# Designing an Fv against a DUF4248 domain-containing protein

The target is a DUF4248 domain-containing protein from Bacteroidota, possibly one domain of it: MNTQNLTVKRPITIRPASIKELADMYEMDRKTMARWLKPHVERIGERIGWYYNVRQMEIIFEVLGFPPCMDNP

The starting antibody Fv, HC then LC, each numbered sequentially from its first residue: VH: DVQLVESGGGLVQPGGSRKLSCAASGFTFSSHEMHWVRQAPEMGLEWVAYISKGGRMKYYGDTVKGRFTISRDNPKNTLFLQMTSLRSEDTAMYYCARDDNSDDDDLKPMDYWGQGTSVTVSS VL: NIMLTQSPSSLAVSAGERVTMSCKSTQSLLFEEDNKNLLAWYQQKPGQSPKLLIYWASTRDSGVPDRFTGSGSGTDFTLTINSVQPEDLAVYYCHQHLFLSTFGGGTKLEIK

Computed backbone of the complex, before any changes:
């Protein structure tokens, strides 16, 4: 079974996300999320289309900490 | 009327602990991000901590990170600041402040502050 | 982290005079999506909590007198008081809210 092909909304996997999806994960509105990402844009890079890829998401979680849905031991 | 009332200050010895409270009324508390801001005697304002609407995202100023914990009890309309390992430089007036949570297009700063509660860290 | 530097640290003027104070940020505070600089000015009178004066660099909060004018963009911002009144005795803080919250060190205004 290849879990990378599943569309599973589990907090333990890191997958590409739109800014709206990211805002929902952090319990923020989209505008606040955009503001908070702005100072880190040199590390994160530009979105690819409408999404941040997995590497960008890892950096986002490093600079902002894990969102609540992923902050499990 | 919007009210924010801080409490729990007082005299504490270095290395001690203190938990501050902020009672909120007059608005939907759970719809606002909240902050703690402090001001040492004769000094400027220093941002201390942030907490998200749901209480799960928390951020701290560098001077307090690892020693202070912000939290909230939304059903009870109360914000908290748990302080540990207190130092003399933590002596300050501590304010709670709400973030202005109006329309999505309205990016206004902290619009309402409490009157503060004083913490003195002295031997 | 975004840091704010205010100057001067203090000044004293006579009532009726014009006062200018500066705030500089280590990063641009322009939020391009809304074309707004997320820089505010707070007034703190002796013994009181801070009060919002100016937001978005140049927009006066409700009830703030016309003599208070905010200007600037990007990293350089200015608060001007055109005809200082005795009740303007206060410390003035700039504040960024682009990412979390940062205050400048303050400018203390005294009236001779």
């Amino acid at each position: 079974m290849n879990t990378q092909n599943l569309t599973v909304k589990r907090p333990i996997t890191i997958r590409p996300a739109s800014i709206k999806e990211l805002a929902d994960m952090y319990e923020m509105d989209r505008k606040t999320m955009a503001r908070w990402l702005k100072p880190h844009v040199e590390r994160i890079g530009e979105r690819i289309g409408w999404y941040y890829n997995v590497r960008q998401m890892e950096i986002i979680f490093e600079v902002l900490g894990f969102p609540p849905c992923m902050d499990n031991p | 009327d919007v009210q924010l009332v801080e409490s729990g200050g007082g005299l504490v010895q270095p290395g001690g602990s203190r938990k501050l409270s902020c009672a909120a009324s007059g608005f939907t508390f759970s719809s606002h991000e909240m902050h703690w801001v402090r001001q040492a005697p004769e000094m400027g304002l220093e941002w201390v901590a942030y907490i998200s609407k749901g209480g799960r995202m928390k951020y701290y100023g560098d001077t307090v990170k690892g020693r202070f914990t912000i939290s909230r009890d939304n059903p009870k309309n109360t914000l908290f600041l748990q302080m540990t390992s207190l130092r003399s430089e933590d002596t300050a007036m501590y304010y709670c402040a709400r973030d202005d949570n109006s329309d999505d297009d309205d990016l206004k700063p902290m619009d309402y502050w409490g009157q503060g509660t004083s913490v003195t860290v002295s031997s | 982290n975004i840091m704010l530097t205010q100057s001067p640290s203090s000044l004293a003027v006579s009532a009726g005079e014009r006062v200018t104070m500066s705030c500089k940020s280590t990063q641009s505070l322009l939020f391009e999506e809304d074309n707004k600089n997320l820089l505010a000015w707070y007034q703190q009178k002796p013994g009181q909590s801070p009060k919002l004066l100016i937001y978005w660099a140049s927009t006066r909060d409700s009830g703030v007198p016309d003599r208070f004018t905010g200007s600037g963009s990007g990293t350089d911002f200015t608060l001007t008081i055109n005809s200082v009144q005795p009740e303007d005795l206060a410390v003035y803080y700039c504040h960024q809210h682009l990412f979390l919250s940062t205050f400048g060190g303050g400018t203390k205004l005294e009236i001779k």

All structures and outcomes below were computed, not measured, so every effect on binding is a prediction read from models.

## LC CDR3 over R35, W36 and the P39–H40 loop

The first variant carried LC F99H, and the swap was predicted to be damaging, so the starting design remained the template. F99 in CDR3 had lain against the target's W36, P39, H40 and L64. The model did not place H99 with confidence, so its new contacts cannot be read. A likely reason is polarity: histidine is a more polar ring than phenylalanine, and this patch is largely nonpolar.

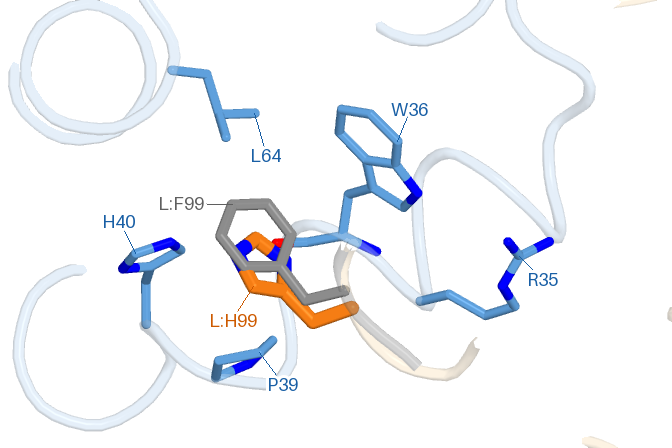
LC F99H with target residues R35, W36, P39, H40 and L64; the old side chain is gray, the new one orange and the target blue. Dashes in these pictures mark polar contacts in a single prediction; the description keeps to bonds found in a majority of the models.

One position earlier in the same loop, the next variant tested LC L98D. It too was predicted to be damaging, and the template was unchanged. L98 had made a backbone H-bond to the target's R35 while its side chain covered R35 and K38. The pose of D98 was uncertain. An acid beside two basic residues might look attractive on charge alone, but the swap also gave up a nonpolar side chain, which may have mattered more.

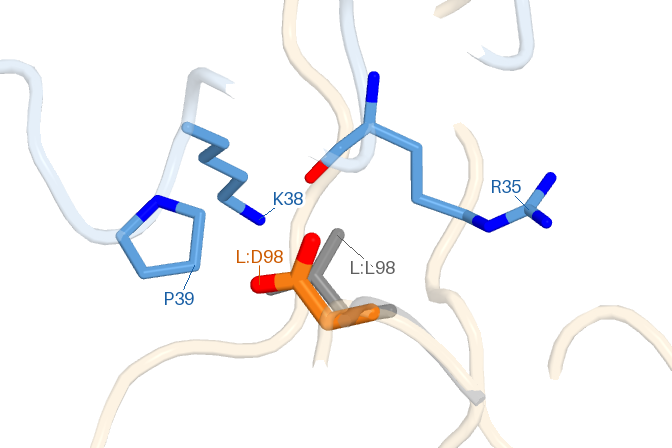
LC L98D, drawn with target residues R35, K38 and P39.

LC L98F came next, at the same position, and was predicted to be advantageous; it became the new template. The backbone H-bond to R35 stayed, as did the packing against R35 and K38, and F98 also reached the target's P39. The larger aromatic side chain probably covered more of this surface than leucine had.

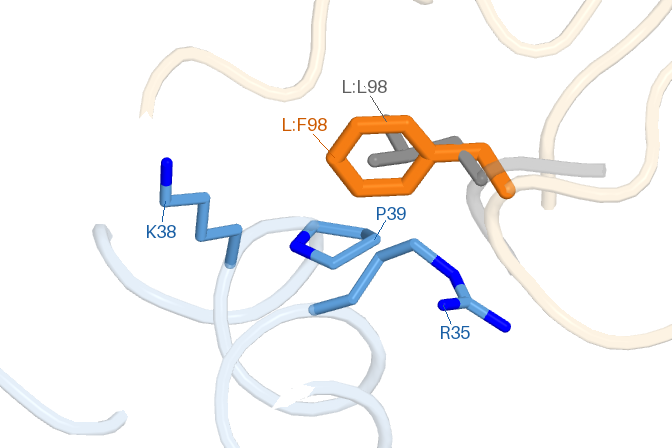
LC L98F, drawn with target residues R35, K38 and P39.

## HC CDR2 at E27 and P68, LC CDR1 at R35

A double variant then combined HC R56W with LC D34E. Together the swaps were predicted to be severely damaging, and neither was kept. In the template, R56 in HC CDR2 formed a salt bridge with the target's E27 and packed against E27 and P68, while D34 in LC CDR1 paired with K31. Neither new side chain was confidently placed. The loss of arginine's positive charge beside E27 is a plausible contributor, but this variant cannot divide the blame.

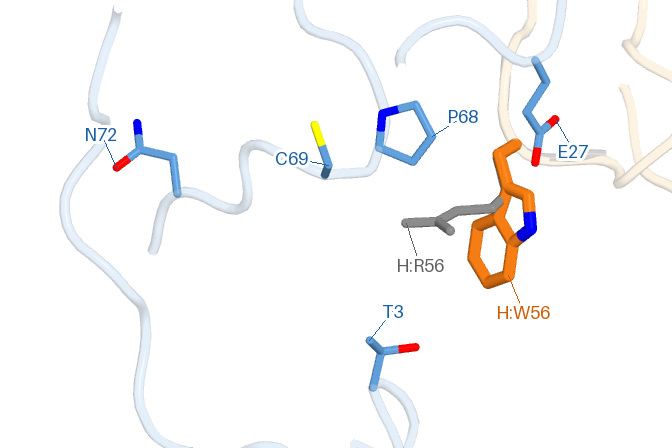
HC R56W, drawn with target residues T3, E27, P68, C69 and N72.

The following pair was HC D104K/LC L38F, predicted to be advantageous and carried forward as the template. D104 in HC CDR3 had sat near the target's D29, a like charge at the edge of contact; K104 made no steady contact. In LC CDR1, both L38 and F38 packed against R35. Elsewhere, LC F99 regained H40 and HC Y50 let go of W36. Removing a like charge may have helped, as may the aromatic ring beside R35, but the pair alone does not say which.

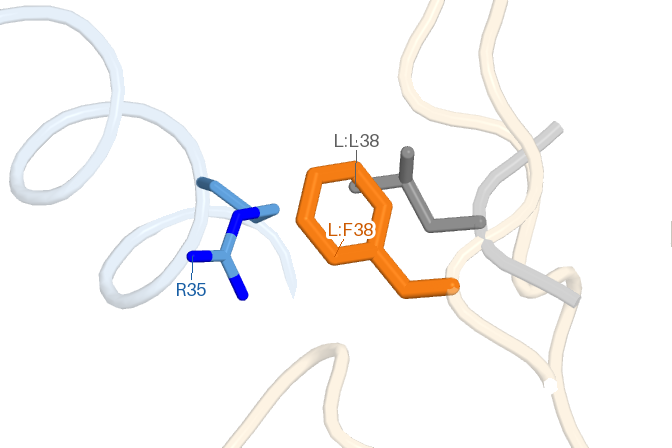
LC L38F, drawn with target residue R35.

In HC CDR2, S52N was tried alone. This swap was predicted to be advantageous and joined the template. S52 had no steady contact with the target, whereas N52 just reached Y26 and E27. Asparagine's longer polar side chain offers a modest explanation, in keeping with so light a contact.

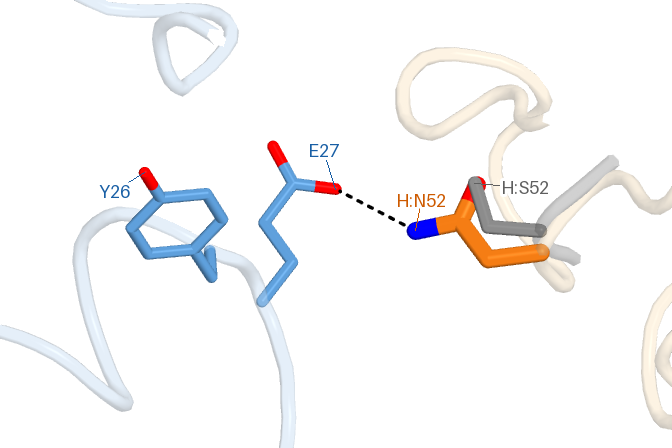
HC S52N, drawn with target residues Y26 and E27.

The next variant returned LC position 38 to leucine, F38L, with K104 and N52 still present. It was predicted to be damaging, so F38 stayed. Leucine still packed against R35. HC Y50 recovered W36 and HC D105 gained a salt bridge with K31, though it also came near the like-charged D29; LC F31 lost A34. This isolates a predicted benefit for F38 in the current template, perhaps from its larger aromatic surface, but leaves D104K untested by itself.

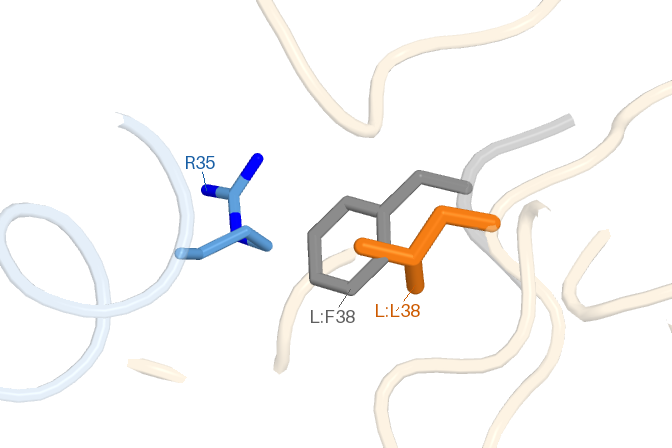
LC F38L, drawn with target residue R35.

HC R56I, on its own, was predicted to be damaging, and the template kept its arginine. I56 still packed against the target's E27 and P68, but the salt bridge with E27 was gone. With the packing partners unchanged, the lost charge is the likeliest reason.

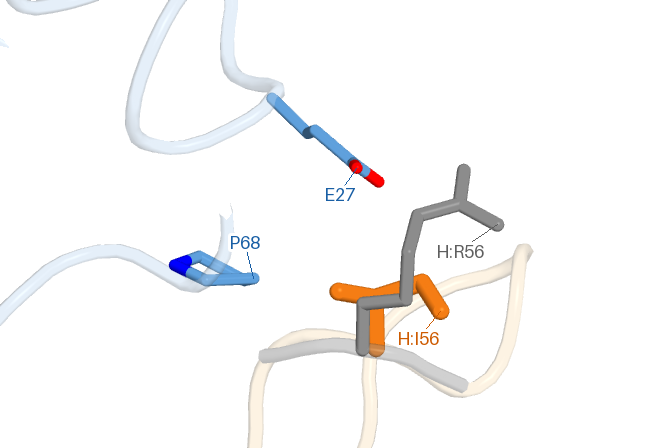
HC R56I, drawn with target residues E27 and P68.

HC M57P was then paired with LC F31W, and the double variant was predicted to be severely damaging; the template stood. M57 had packed against the target's Y26 and P68, and F31, in LC CDR1, against K31, A34, R35 and K38. Neither replacement was placed with confidence. Both swaps altered side chains that were in contact, so the fault could lie with either or both.

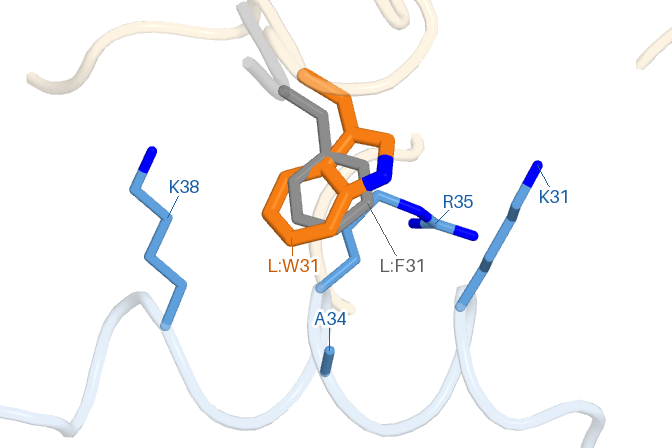
LC F31W, drawn with target residues K31, A34, R35 and K38.

## LC F98 at R35, HC M57 at Y26

LC F98V was predicted to be severely damaging, and F98 was retained. V98 kept the backbone H-bond to R35 and the packing against R35 and P39, but lost K38. The effects spread: F31 released K31, F99 released P39 and L100 released W36, while HC Y50 gained W36 and HC D105 a salt bridge with K31. Valine is smaller and not aromatic, so it probably filled this site poorly.

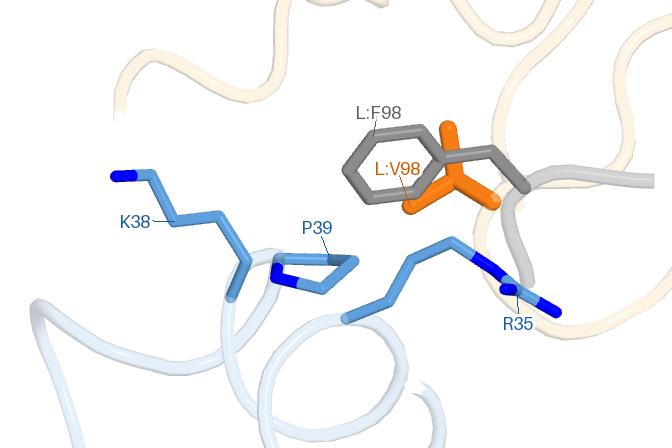
LC F98V, drawn with target residues R35, K38 and P39.

At HC position 57, M57F was predicted to be damaging and was not adopted. Yet F57 kept Y26 and P68 and added the target's M28 and W36. The contacts therefore do not explain the result; more of them did not bring a better prediction.

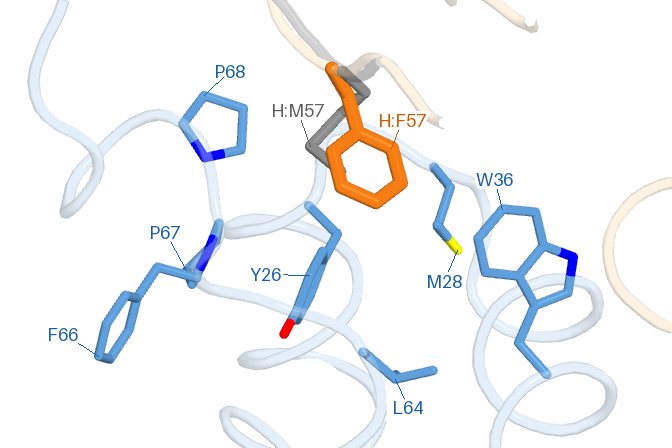
HC M57F, drawn with target residues Y26, M28, W36, L64, F66, P67 and P68.

## LC CDR1 acids facing K31 and K38

LC D34S was predicted to be tolerated: it ranked about level with the template, which was left as it was. D34 had formed a salt bridge with the target's K31, and S34 made no steady contact. That charge pair seems to have contributed little on balance.

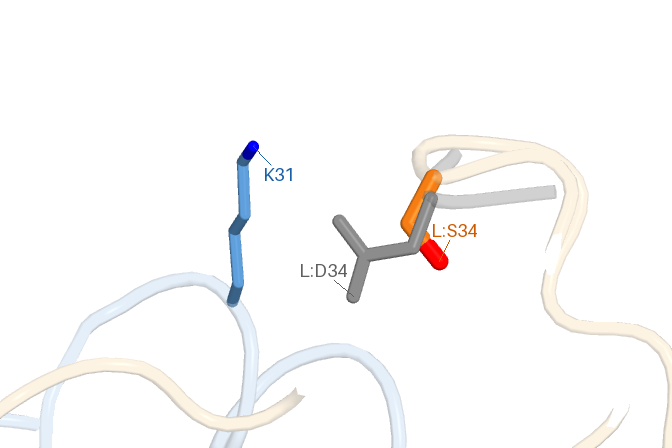
LC D34S, drawn with target residue K31.

Two residues earlier, LC E32D was likewise predicted to be tolerated, with no clear gain or loss, and E32 remained in the template. The salt bridge between E32 and the target's K38 dwindled to a marginal contact with D32. Aspartate has the same charge but a shorter side chain, which could account for the weaker contact.

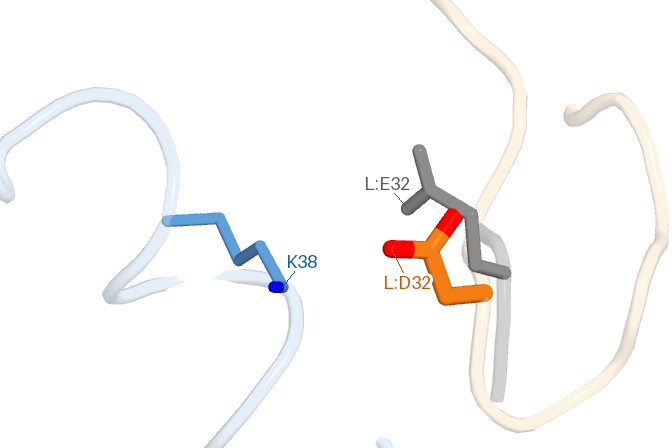
LC E32D, drawn with target residue K38.

## HC CDR2 with the LC aromatics

HC R56T/LC F38L was predicted to be severely damaging and left the template unchanged. T56 still packed against E27 and P68 and replaced the salt bridge to E27 with an H-bond. L38 held on to R35, HC Y50 gained W36, LC D34 packed on K31 and LC F31 lost A34. F38L alone had been damaging to a lesser degree against this same template, so R56T probably added to the harm: threonine is polar but carries no charge to pair with E27.

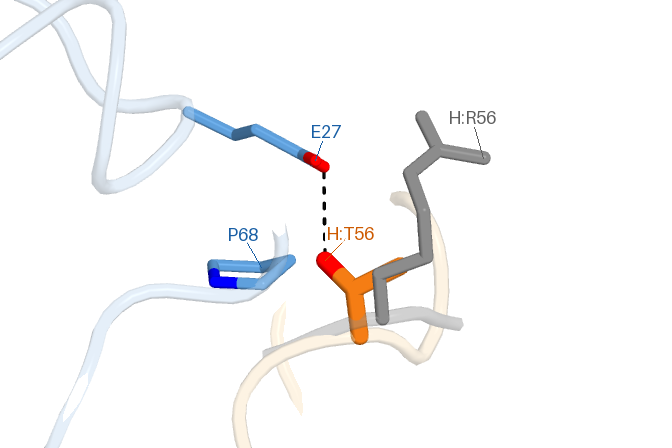
HC R56T, drawn with target residues E27 and P68.

LC F31L, tested singly, was predicted to be damaging, and F31 was kept. L31 still packed against the target's R35 and K38 but no longer met K31 or A34. LC E33 gained a salt bridge with K38, which evidently did not make up the difference. Losing the aromatic ring is a reasonable explanation.

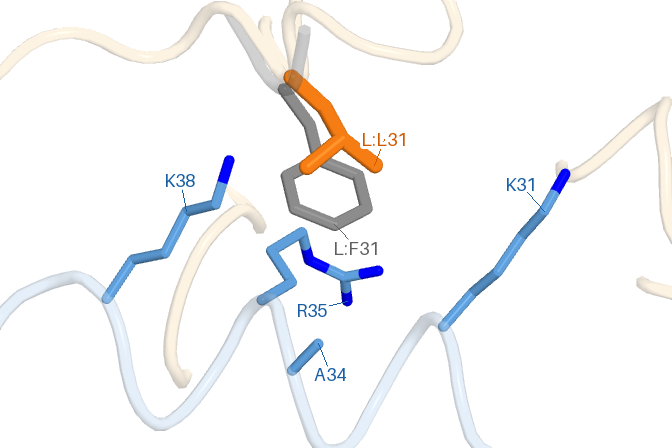
LC F31L, drawn with target residues K31, A34, R35 and K38.

The pair HC R56G/LC F99R was predicted to be severely damaging, and neither swap was carried forward. G56 retained only marginal contact with E27 and P68. R99 still packed against W36 and P39, and its side chain formed an H-bond to the backbone of V63, but H40 and L64 were lost. One swap removed a charged side chain and the other put a charge on a largely nonpolar patch; their shares cannot be separated.

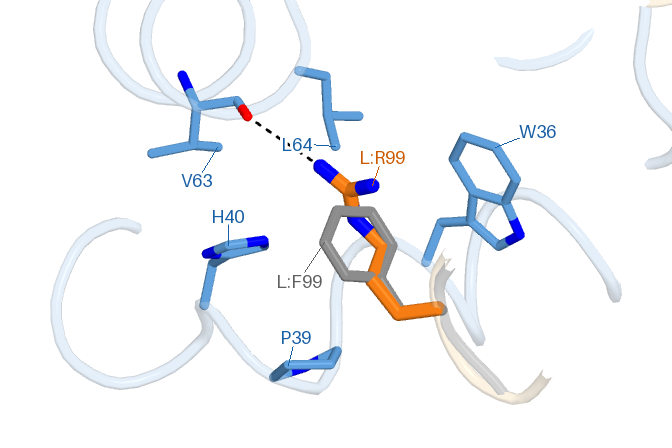
LC F99R, drawn with target residues W36, P39, H40, V63 and L64.

HC Y59R/LC F38E was predicted to be damaging, and the template again held. On paper, R59 preserved Y59's packing against W36 and its side-chain H-bond to the backbone of L64, and E38 still packed against R35. HC N52 even gained an H-bond to the backbone of E27, HC M57 reached W36 and LC D34 packed on K31. The contacts do not account for the decline, although both swaps removed an aromatic ring.

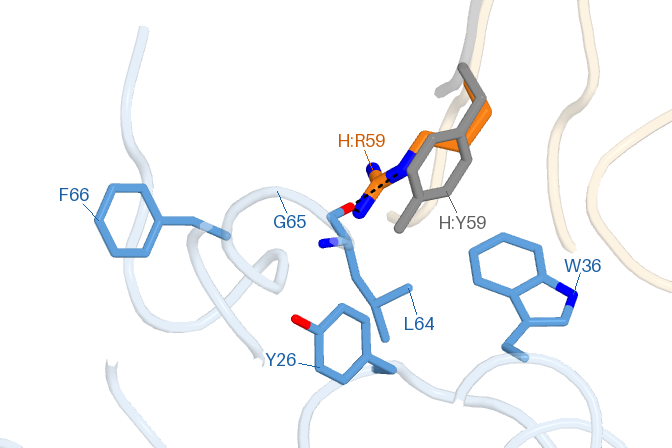
HC Y59R, drawn with target residues Y26, W36, L64, G65 and F66.

LC F31L/F99L was predicted to be severely damaging and was not kept. L31 was left with K38 alone, while L99 held W36, P39 and H40 but lost L64. LC E33 again formed a salt bridge with K38. F31L by itself had been less harmful, so F99L probably carried a cost of its own, in line with a preference for an aromatic ring there.

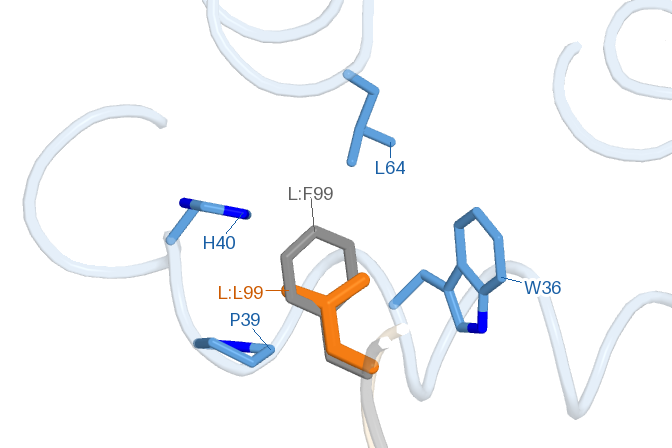
LC F99L, drawn with target residues W36, P39, H40 and L64.

## The assembled interface

The best design overall was the template formed when HC S52N was added. It carries HC S52N/D104K and LC L38F/L98F, and was predicted to be far better than the starting Fv: VH: DVQLVESGGGLVQPGGSRKLSCAASGFTFSSHEMHWVRQAPEMGLEWVAYINKGGRMKYYGDTVKGRFTISRDNPKNTLFLQMTSLRSEDTAMYYCARDDNSDKDDLKPMDYWGQGTSVTVSS VL: NIMLTQSPSSLAVSAGERVTMSCKSTQSLLFEEDNKNFLAWYQQKPGQSPKLLIYWASTRDSGVPDRFTGSGSGTDFTLTINSVQPEDLAVYYCHQHFFLSTFGGGTKLEIK

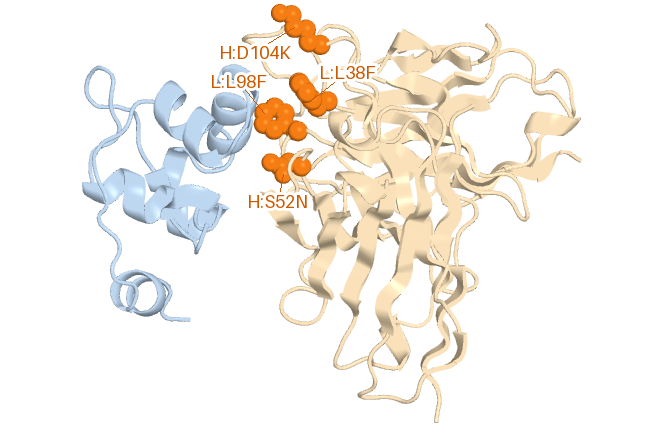
The whole complex, target pale blue and binder pale orange, with the side chains that differ from the start as orange spheres.

## What this target wants from a binder

The predictions favor large aromatic side chains on the LC, set against the target's stretch from K31 to H40. F98 has the firmest support, since leucine, valine and aspartate all ranked below it. F38 and F31 each outranked leucine in single swaps. At F99, histidine was damaging alone, while arginine and leucine failed only in company, so phenylalanine is favored with a little less certainty.

On the HC, position 56 favors a long, positively charged side chain that can pair with E27 while packing near P68. Isoleucine showed this alone; tryptophan, threonine and glycine agree, but only within double variants. M57 is best left alone, though the contacts do not say why phenylalanine fell short. N52 is a useful polar addition near Y26 and E27. Y59 is worth keeping, with the caution that it was changed only alongside F38. K104 belongs to the best design, but its own contribution was never isolated.

The acids at LC 32 and 34 leave more freedom: E32D and D34S were both tolerated, so their salt bridges with K38 and K31 look less critical than the aromatic packing. The things to avoid are small or charged replacements at LC 98, loss of the positive charge at HC 56, and judging a swap by its number of contacts alone.